Side-chain substitutions in a minibinder against archaeal translation initiation factor 1A 2

The starting design is a 78-residue minibinder that lays two helices across the strands and neighbouring loops of its target, translation initiation factor 1A 2 from Archaea. All structures and binding outcomes here come from prediction, and none has been measured.

Target sequence: MANYRSTIRHRNSGSRKSVSGDTHEVTRVRTPQKDRNEVLATVLNLLGSKRVTLQCMDGVVRMGRIPGSKKKRMWIREGDIVIANPWEIQDSKADVTWKYTRPQVEWLERKGYLN

Starting design: SAEEEDRRMHERQMRGFRRLVRLEFAAARVRQGPLSEAQKAAIRRRAWRAYAEVIRELLREDGFDAVADALRPPFGDQ

This is the structural model for those sequences.
């Protein structure tokens, strides 16, 4: 099969270069949604029984609870970055709805979400 | 032993507090640059108040009442 000079035209690179080619390894990173009252948080320590303490980016320290439906998907450790959803009636508590991987945390840092 | 369990839980909570302080220092440095010792002290005090308010309640819920009662700021017990 002959090599097509279409690969030389770099049609892919034009689109990729505007987006930065290095970002393909880190897929779309979920960000906290204000309309769902979500905040970023750092896990301070583990309390057992699916509970953690959180430093939330809004400046509030909260108890975070892992909902039962997400228990087996979230292997949370101290220092992890998570999305928390504060409870409406008890603002000192929140549900933990997402845990970031290390590459995703690095992405958040580069984009300024973890100031 | 119960005493060893309490000591380990106390140490765990102090690690959590130190992590909180580290995060607060980092955030403050981004906003205002290098921190004076007075600024660091104020941050530690505010961080302790926020942390202790939450963690004592949770420790009591989990049966670590002695740990909750023994928690003291590491900077104010002098």
């Amino acid at each position: 099969m002959a090599n097509y000079r279409s690969t030389i035209r770099h049609r892919n690179s034009g689109s990729r270069k505007s987006v930065s080619g290095d970002t393909h390894e880190v897929t779309r990173v979920r960000t906290p949604q204000k309309d769902r009252n979500e905040v970023l948080a750092t896990v301070l320590n583990l309390l057992g029984s699916k509970r953690v303490t959180l430093q939330c980016m809004d400046g509030v320290v909260r108890m975070g609870r892992i909902p039962g439906s997400k228990k087996k998907r979230m292997w949370i450790r101290e220092g992890d970055i998570v999305i928390a959803n504060p409870w409406e009636i008890q603002d000192s508590k929140a549900d933990v709805t997402w845990k970031y991987t290390r590459p995703q945390v690095e992405w958040l840092e580069r984009k300024g979400y973890l100031n | 032993s119960a005493e060893e369990e309490d000591r380990r839980m106390h140490e765990r909570q102090m690690r959590g507090f130190r992590r909180l302080v580290r995060l607060e220092f980092a955030a403050a440095r981004v906003r205002q640059g290098p921190l004076s010792e007075a600024q660091k002290a104020a941050i530690r005090r505010r961080a302790w108040r926020a942390y202790a308010e939450v963690i004592r309640e949770l420790l009591r819920e989990d049966g670590f009442d002695a740990v909750a009662d023994a928690l003291r700021p590491p900077f104010g017990d002098q």

From the binder's first helix, Arg19, Leu20 and Leu23 cover a patch around target Thr42, Leu44 and Val61, while Gln13 and Glu24 supply hydrogen bonds. From the second, Tyr51, Val54, Ile55 and Leu58 rest against target Leu44, Leu47, Thr53, Val61 and Met63. Binder Glu61 and Asp62 form salt bridges with target Arg51. Each variant is made from the best design so far and compared with it, and substitutions are always in the binder.

The first variant changes Val54 to Glu, and the modelled interaction gets much weaker. The valine sits against target Val61, whereas the glutamate variant cannot be placed reliably on the target. A likely reason is the cost of burying a charge against a nonpolar surface. Val54 stays.

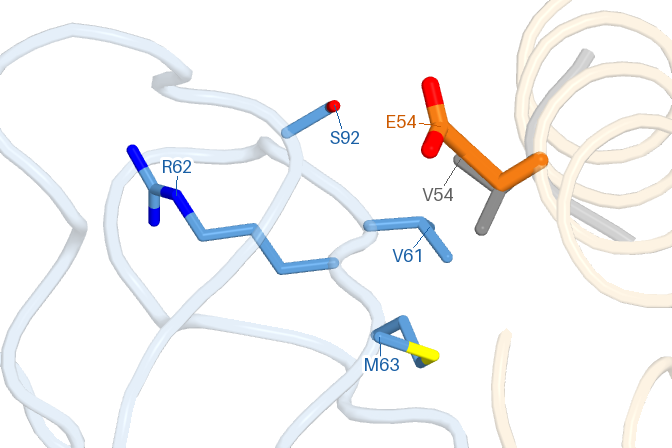
Val54 to Glu near target Val61, Arg62 and Met63, with the old side chain in gray, the new one in orange and target residues in blue. Each close-up shows one of several predicted models, with close polar atoms joined by dashes; some don't hold up in repeat predictions, and the text doesn't count them.

Combining Gly16 to Glu with Ala27 to Ser greatly weakens the modelled interaction. In the first helix, Gly16 only grazes target Leu44 and Asn45, and Ala27 makes no lasting contact. No dependable pose emerges for the variant. Glutamate may not fit where glycine lets the helix come close, but the two effects cannot be separated, and neither substitution is kept.

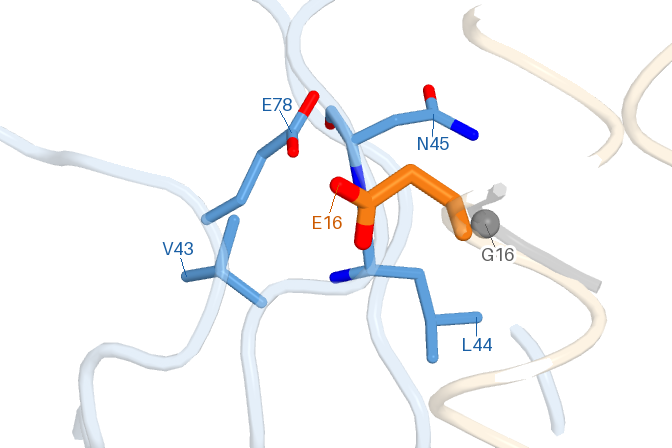
Gly16 to Glu, overlaid on the earlier pose, near target Leu44 and Asn45.

With Glu24 to Lys, the modelled interaction becomes far weaker. The glutamate hydrogen-bonds from the first helix to target Gln55, and with lysine the binder's placement is uncertain. Lysine reverses the charge and cannot accept a hydrogen bond, either of which could matter. Glu24 remains.

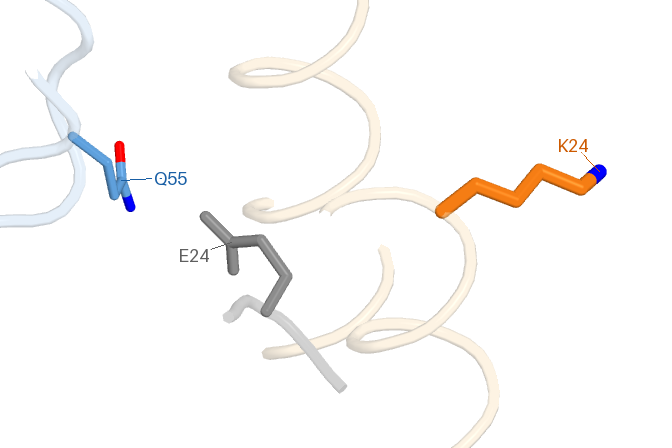
Glu24 to Lys, overlaid on the earlier pose, beside target Gln55.

Changing Ile55 to Gln makes the modelled interaction much stronger. Both side chains reach from the second helix to lie against target Thr53, and glutamine adds a hydrogen bond to it. Elsewhere, binder Met9, Arg12 and Tyr51 gain packing against target Leu47, Asn45 and Thr53, respectively, while binder Arg19 loses its salt bridge to target Glu78. These scattered changes suggest that replacing isoleucine lets both helices settle better. This becomes the best design so far.

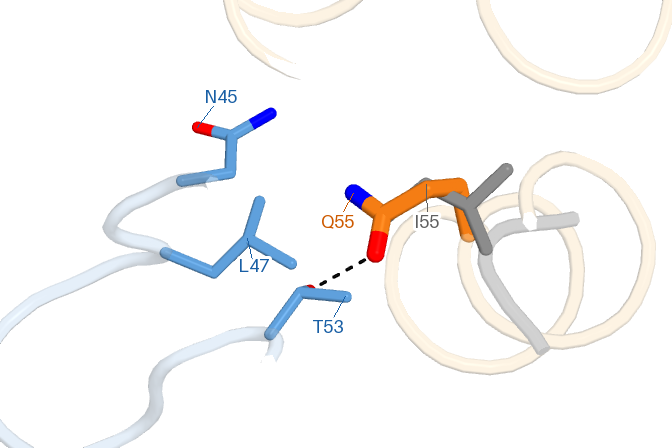
Ile55 to Gln among target Asn45, Leu47 and Thr53.

Leu23 to Lys together with Gln55 to Ser gives a weaker modelled interaction. Lysine preserves the leucine's packing against target Thr42 and Gln55, but the short serine loses both the hydrogen bond and the packing at target Thr53. New salt bridges elsewhere, to target Glu78 and Lys93, do not compensate. The lost contacts point toward the serine, though the lysine's charge may contribute. Both are set aside.

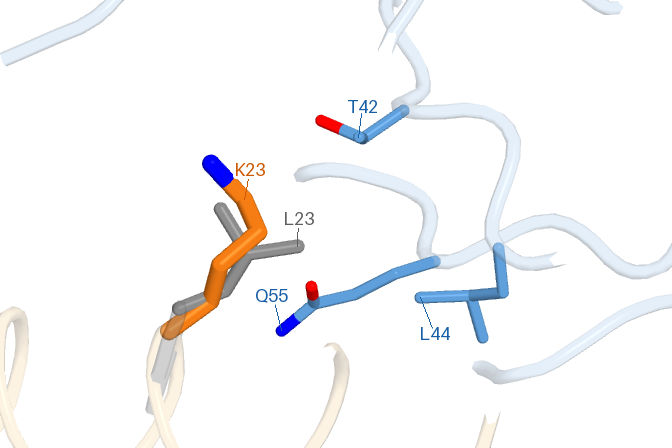
Leu23 to Lys beside target Thr42, Leu44 and Gln55.

The next variant pairs Gln13 to Val with Val30 to Arg, and the modelled interaction strengthens greatly. Both lie in the first helix. Position 13 gives up its hydrogen bond to target Asn45 and now only brushes that residue and Leu47. Position 30, previously without a steady partner, reaches target Asn115 and hydrogen-bonds to its backbone. Binder Arg15 also gains contact with target Glu78, while binder Arg12 and Gln55 lose some packing. Either arginine's reach or valine's compactness could be responsible, and both are carried forward.

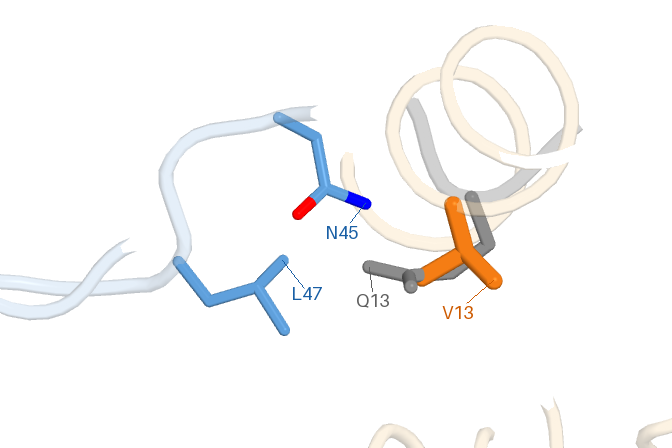
Gln13 to Val near target Asn45 and Leu47.

Arg19 to Ala with Val54 to Tyr leaves the modelled interaction far weaker. Beforehand, Arg19 lies across target Leu44, Glu78 and Gly79, and Val54 meets target Val61 and Met63. Afterward, the prediction finds no convincing arrangement. Alanine may strip contact from one helix, tyrosine may crowd the other, or both. The pair is dropped.

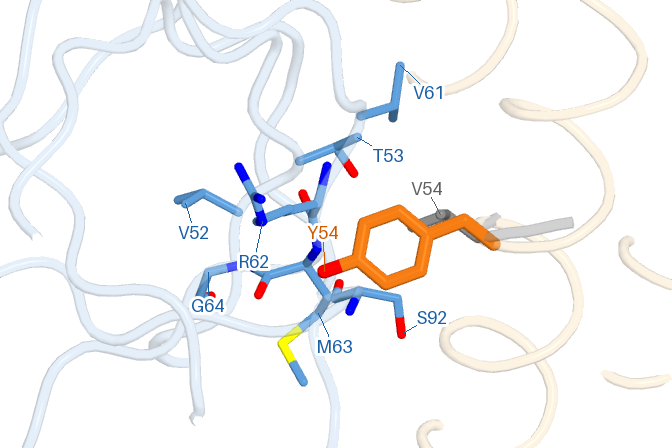
Val54 to Tyr, overlaid on the earlier pose, near target Thr53, Val61 and Met63.

After Gln55 to Val, the modelled interaction is about the same. The binder's glutamine, which by now hydrogen-bonds to target Asn45 and Thr53, gives way to a valine touching target Leu47, and binder Tyr51 loses contact with target Thr53. Those hydrogen bonds therefore seem replaceable in this design, and the earlier gain may owe something to removing a poorly fitting isoleucine. Glutamine is retained.

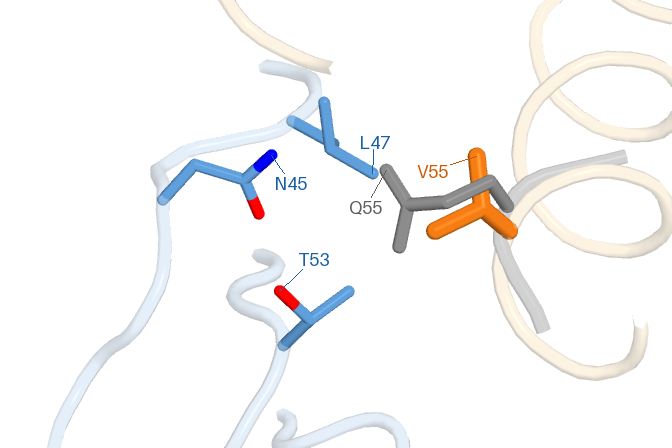
Gln55 to Val among target Asn45, Leu47 and Thr53.

Leu20 to Gln sharply weakens the modelled interaction. The leucine nestles among target Leu44, Gln55 and Val61, and the variant has no well-defined pose. A polar amide probably sheds water in this largely nonpolar patch without finding enough hydrogen bonds in return. Leu20 stays.

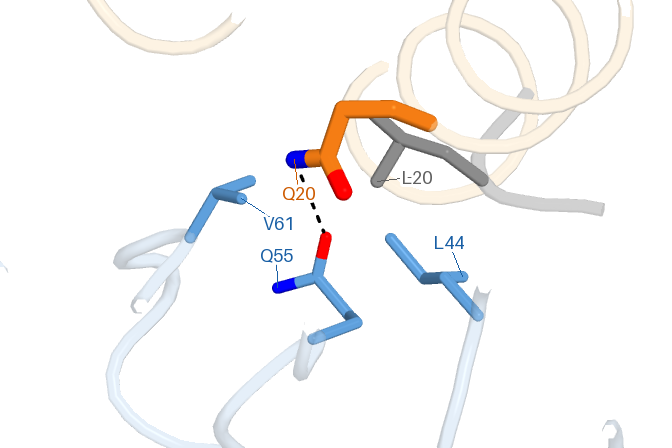
Leu20 to Gln with target Leu44, Gln55 and Val61.

When Arg19 to Trp accompanies Glu24 to His, the modelled interaction gets much weaker. Tryptophan keeps the arginine's packing partners and adds target Thr42, while histidine still hydrogen-bonds to target Gln55. The only contact lost is between binder Arg15 and target Glu78, so the contacts do not explain so large a drop. Neither substitution is adopted.

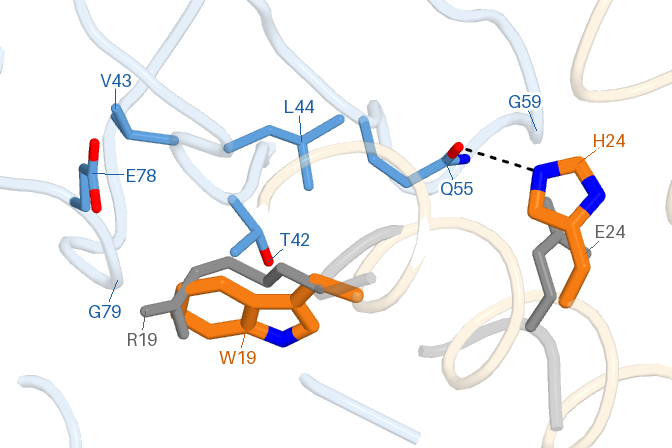
Arg19 to Trp and Glu24 to His near target Thr42, Leu44, Gln55 and Glu78.

Arg12 to His produces a far weaker modelled interaction. Both residues hydrogen-bond from the first helix to the backbone of target Leu46, and histidine also leans on target Asn45. Binder Arg15 and Val54 lose their respective contacts with target Glu78 and Val61, while binder Ala50 and Leu59 gain contacts. The shorter ring may shift the whole binder into a less favorable seat. Arg12 is kept.

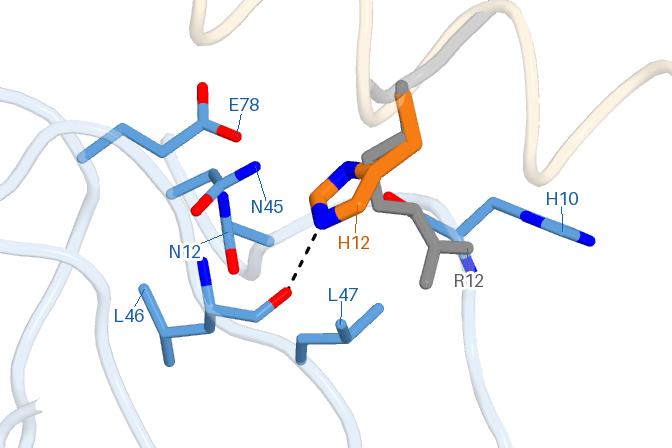
Arg12 to His, with the old binder overlaid on the new pose, near target Asn45, Leu46 and Leu47.

With Asp62 to Leu, the modelled interaction gets stronger. This second-helix position trades a salt bridge with target Arg51 for packing against target Leu47. Binder Glu57 exchanges its salt bridge to target Lys93 for contact with target Met63 and a hydrogen bond to target Gln90, and binder Arg30 loses its packing against target Asn115. Leucine plausibly extends the helix's nonpolar face, while binder Glu61 still pairs with target Arg51. This is now the best design so far.

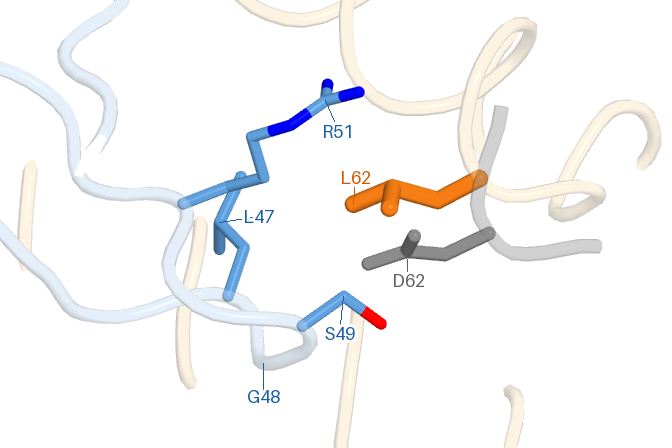
Asp62 to Leu beside target Leu47, Gly48, Ser49 and Arg51.

Tyr51 to Phe leaves the modelled interaction essentially unchanged. Removing the hydroxyl removes a hydrogen bond to target Asn45, but the ring still rests on target Leu44 and Thr53. The ring therefore seems to matter more than the hydroxyl. The design keeps tyrosine.

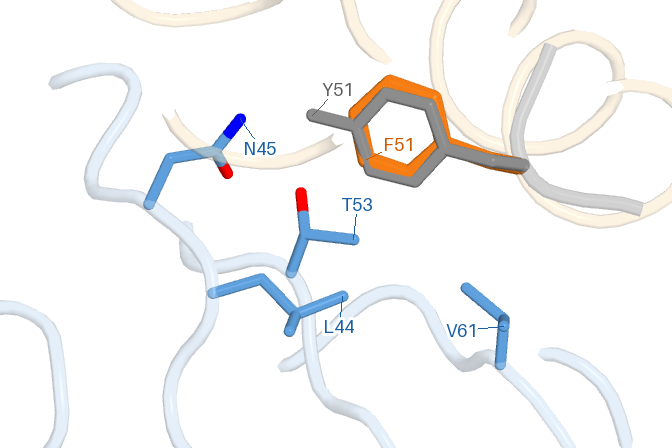
Tyr51 to Phe near target Leu44, Asn45 and Thr53.

Changing Arg19 to Asn makes little difference to the modelled interaction. In place of arginine's broad packing, asparagine hydrogen-bonds to target Glu78 and the backbone of target Leu44. Binder Gln55 loses its bond to target Asn45, and binder Leu62 its contact with target Leu47. The new bonds may offset these losses, and a positive charge appears unnecessary here. Arg19 remains.

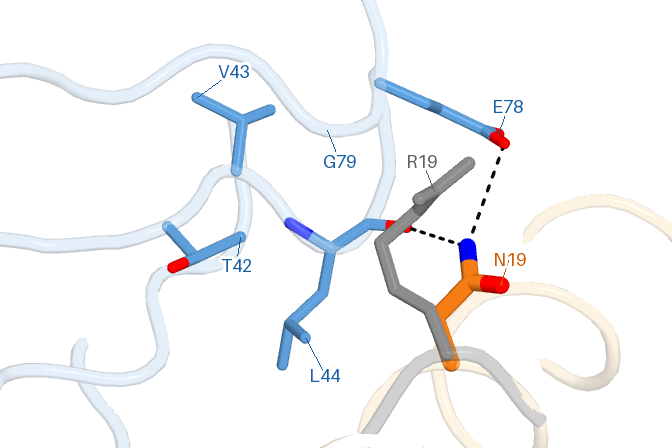
Arg19 to Asn near target Leu44, Glu78 and Gly79.

For Val54 to Leu, the modelled interaction holds roughly level. Leucine maintains contact with target Val61 and Met63 and also reaches target Arg62. Binder Arg12, Val13 and Arg30 gain packing, while binder Arg19 and Glu57 lose contacts. The site seems to accommodate one more carbon without net benefit, and valine stays.

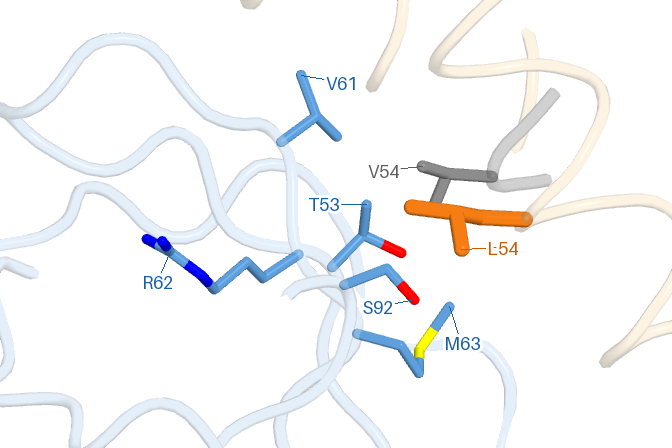
Val54 to Leu against target Val61, Arg62 and Met63.

Val54 to Thr yields a modelled interaction of similar strength. Threonine has nearly valine's branched shape and touches the same target residues, Val61 and Met63. Set beside the glutamate variant, this suggests that a small neutral polar group is acceptable where a longer charged one is not. Valine is again retained.

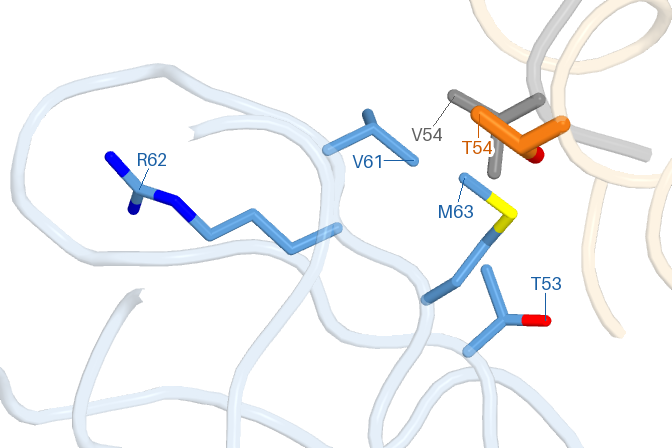
Val54 to Thr near target Thr53, Val61 and Met63.

Gly16 to Val combined with Leu62 to Trp makes the modelled interaction much weaker. The glycine lies close to target Leu44 and Asn45, and the leucine touches target Leu47, but with both enlarged the binder has no trustworthy placement. Both variants that replace Gly16 fare badly, hinting at tight space there. Each carries a second substitution, however, and tryptophan's bulk could also be at fault. Neither change is kept.

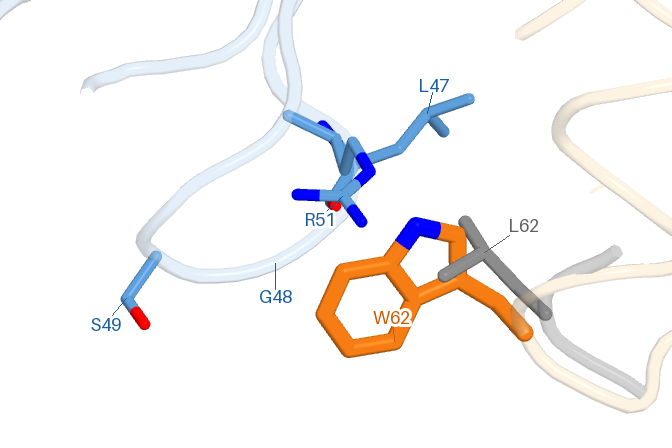
Leu62 to Trp beside target Leu47, Gly48, Ser49 and Arg51.

Following Leu23 to Asn, the modelled interaction stays much as it was. Leucine lies against target Thr42 and Gln55. Asparagine lets go of the former but keeps the latter and adds a hydrogen bond to it, apparently an even trade on this polar stretch of strand. Leu23 stays.

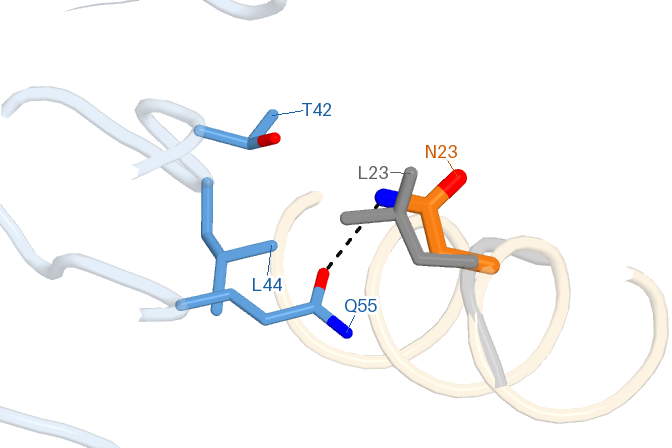
Leu23 to Asn near target Thr42, Leu44 and Gln55.

The best design overall carries Gln13 to Val, Val30 to Arg, Ile55 to Gln and Asp62 to Leu. Its modelled interaction is much stronger than that of the starting design, and its interface is predicted with confidence.

Final design: SAEEEDRRMHERVMRGFRRLVRLEFAAARRRQGPLSEAQKAAIRRRAWRAYAEVQRELLRELGFDAVADALRPPFGDQ

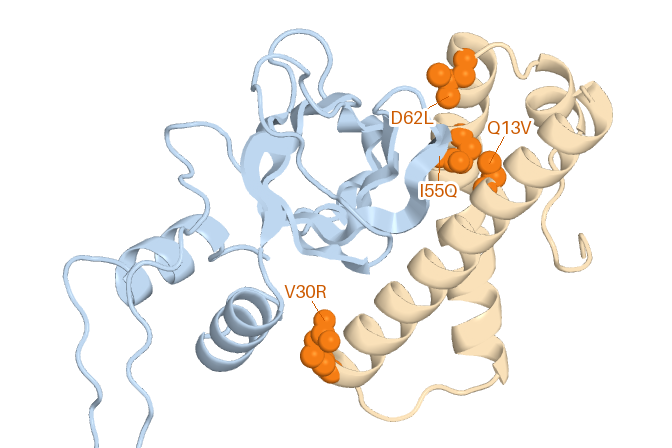
The whole final complex, with the target pale blue, the binder pale orange and side chains that differ from the start as orange spheres.

Against this target, the predictions favor nonpolar cover over target Leu44, Leu47, Val61 and Met63. On the binder, that means leucine at 20, an aromatic ring at 51, a modest uncharged side chain such as valine, leucine or threonine at 54, and leucine rather than aspartate at 62. Binder Met9 and Leu58 add to this cover and binder Glu61 pairs with target Arg51 and Lys93, though none of these three binder positions is varied.

Around that core, the predictions favor arginine over histidine at binder position 12 and glutamate over lysine at 24. Position 55 does better with glutamine than isoleucine, and valine serves about as well as glutamine. Binder Val13 and Arg30 are supported only as a pair, and neither holds a steady contact in the final interface. Positions 19 and 23 each accept an asparagine that trades packing for hydrogen bonding.

The clearest things to avoid are a negative charge at 54, a polar amide at 20, charge reversal at 24 and histidine at 12. Variants with paired substitutions also caution, less firmly, against enlarging binder Gly16 or placing large aromatic side chains at 19, 54 or 62.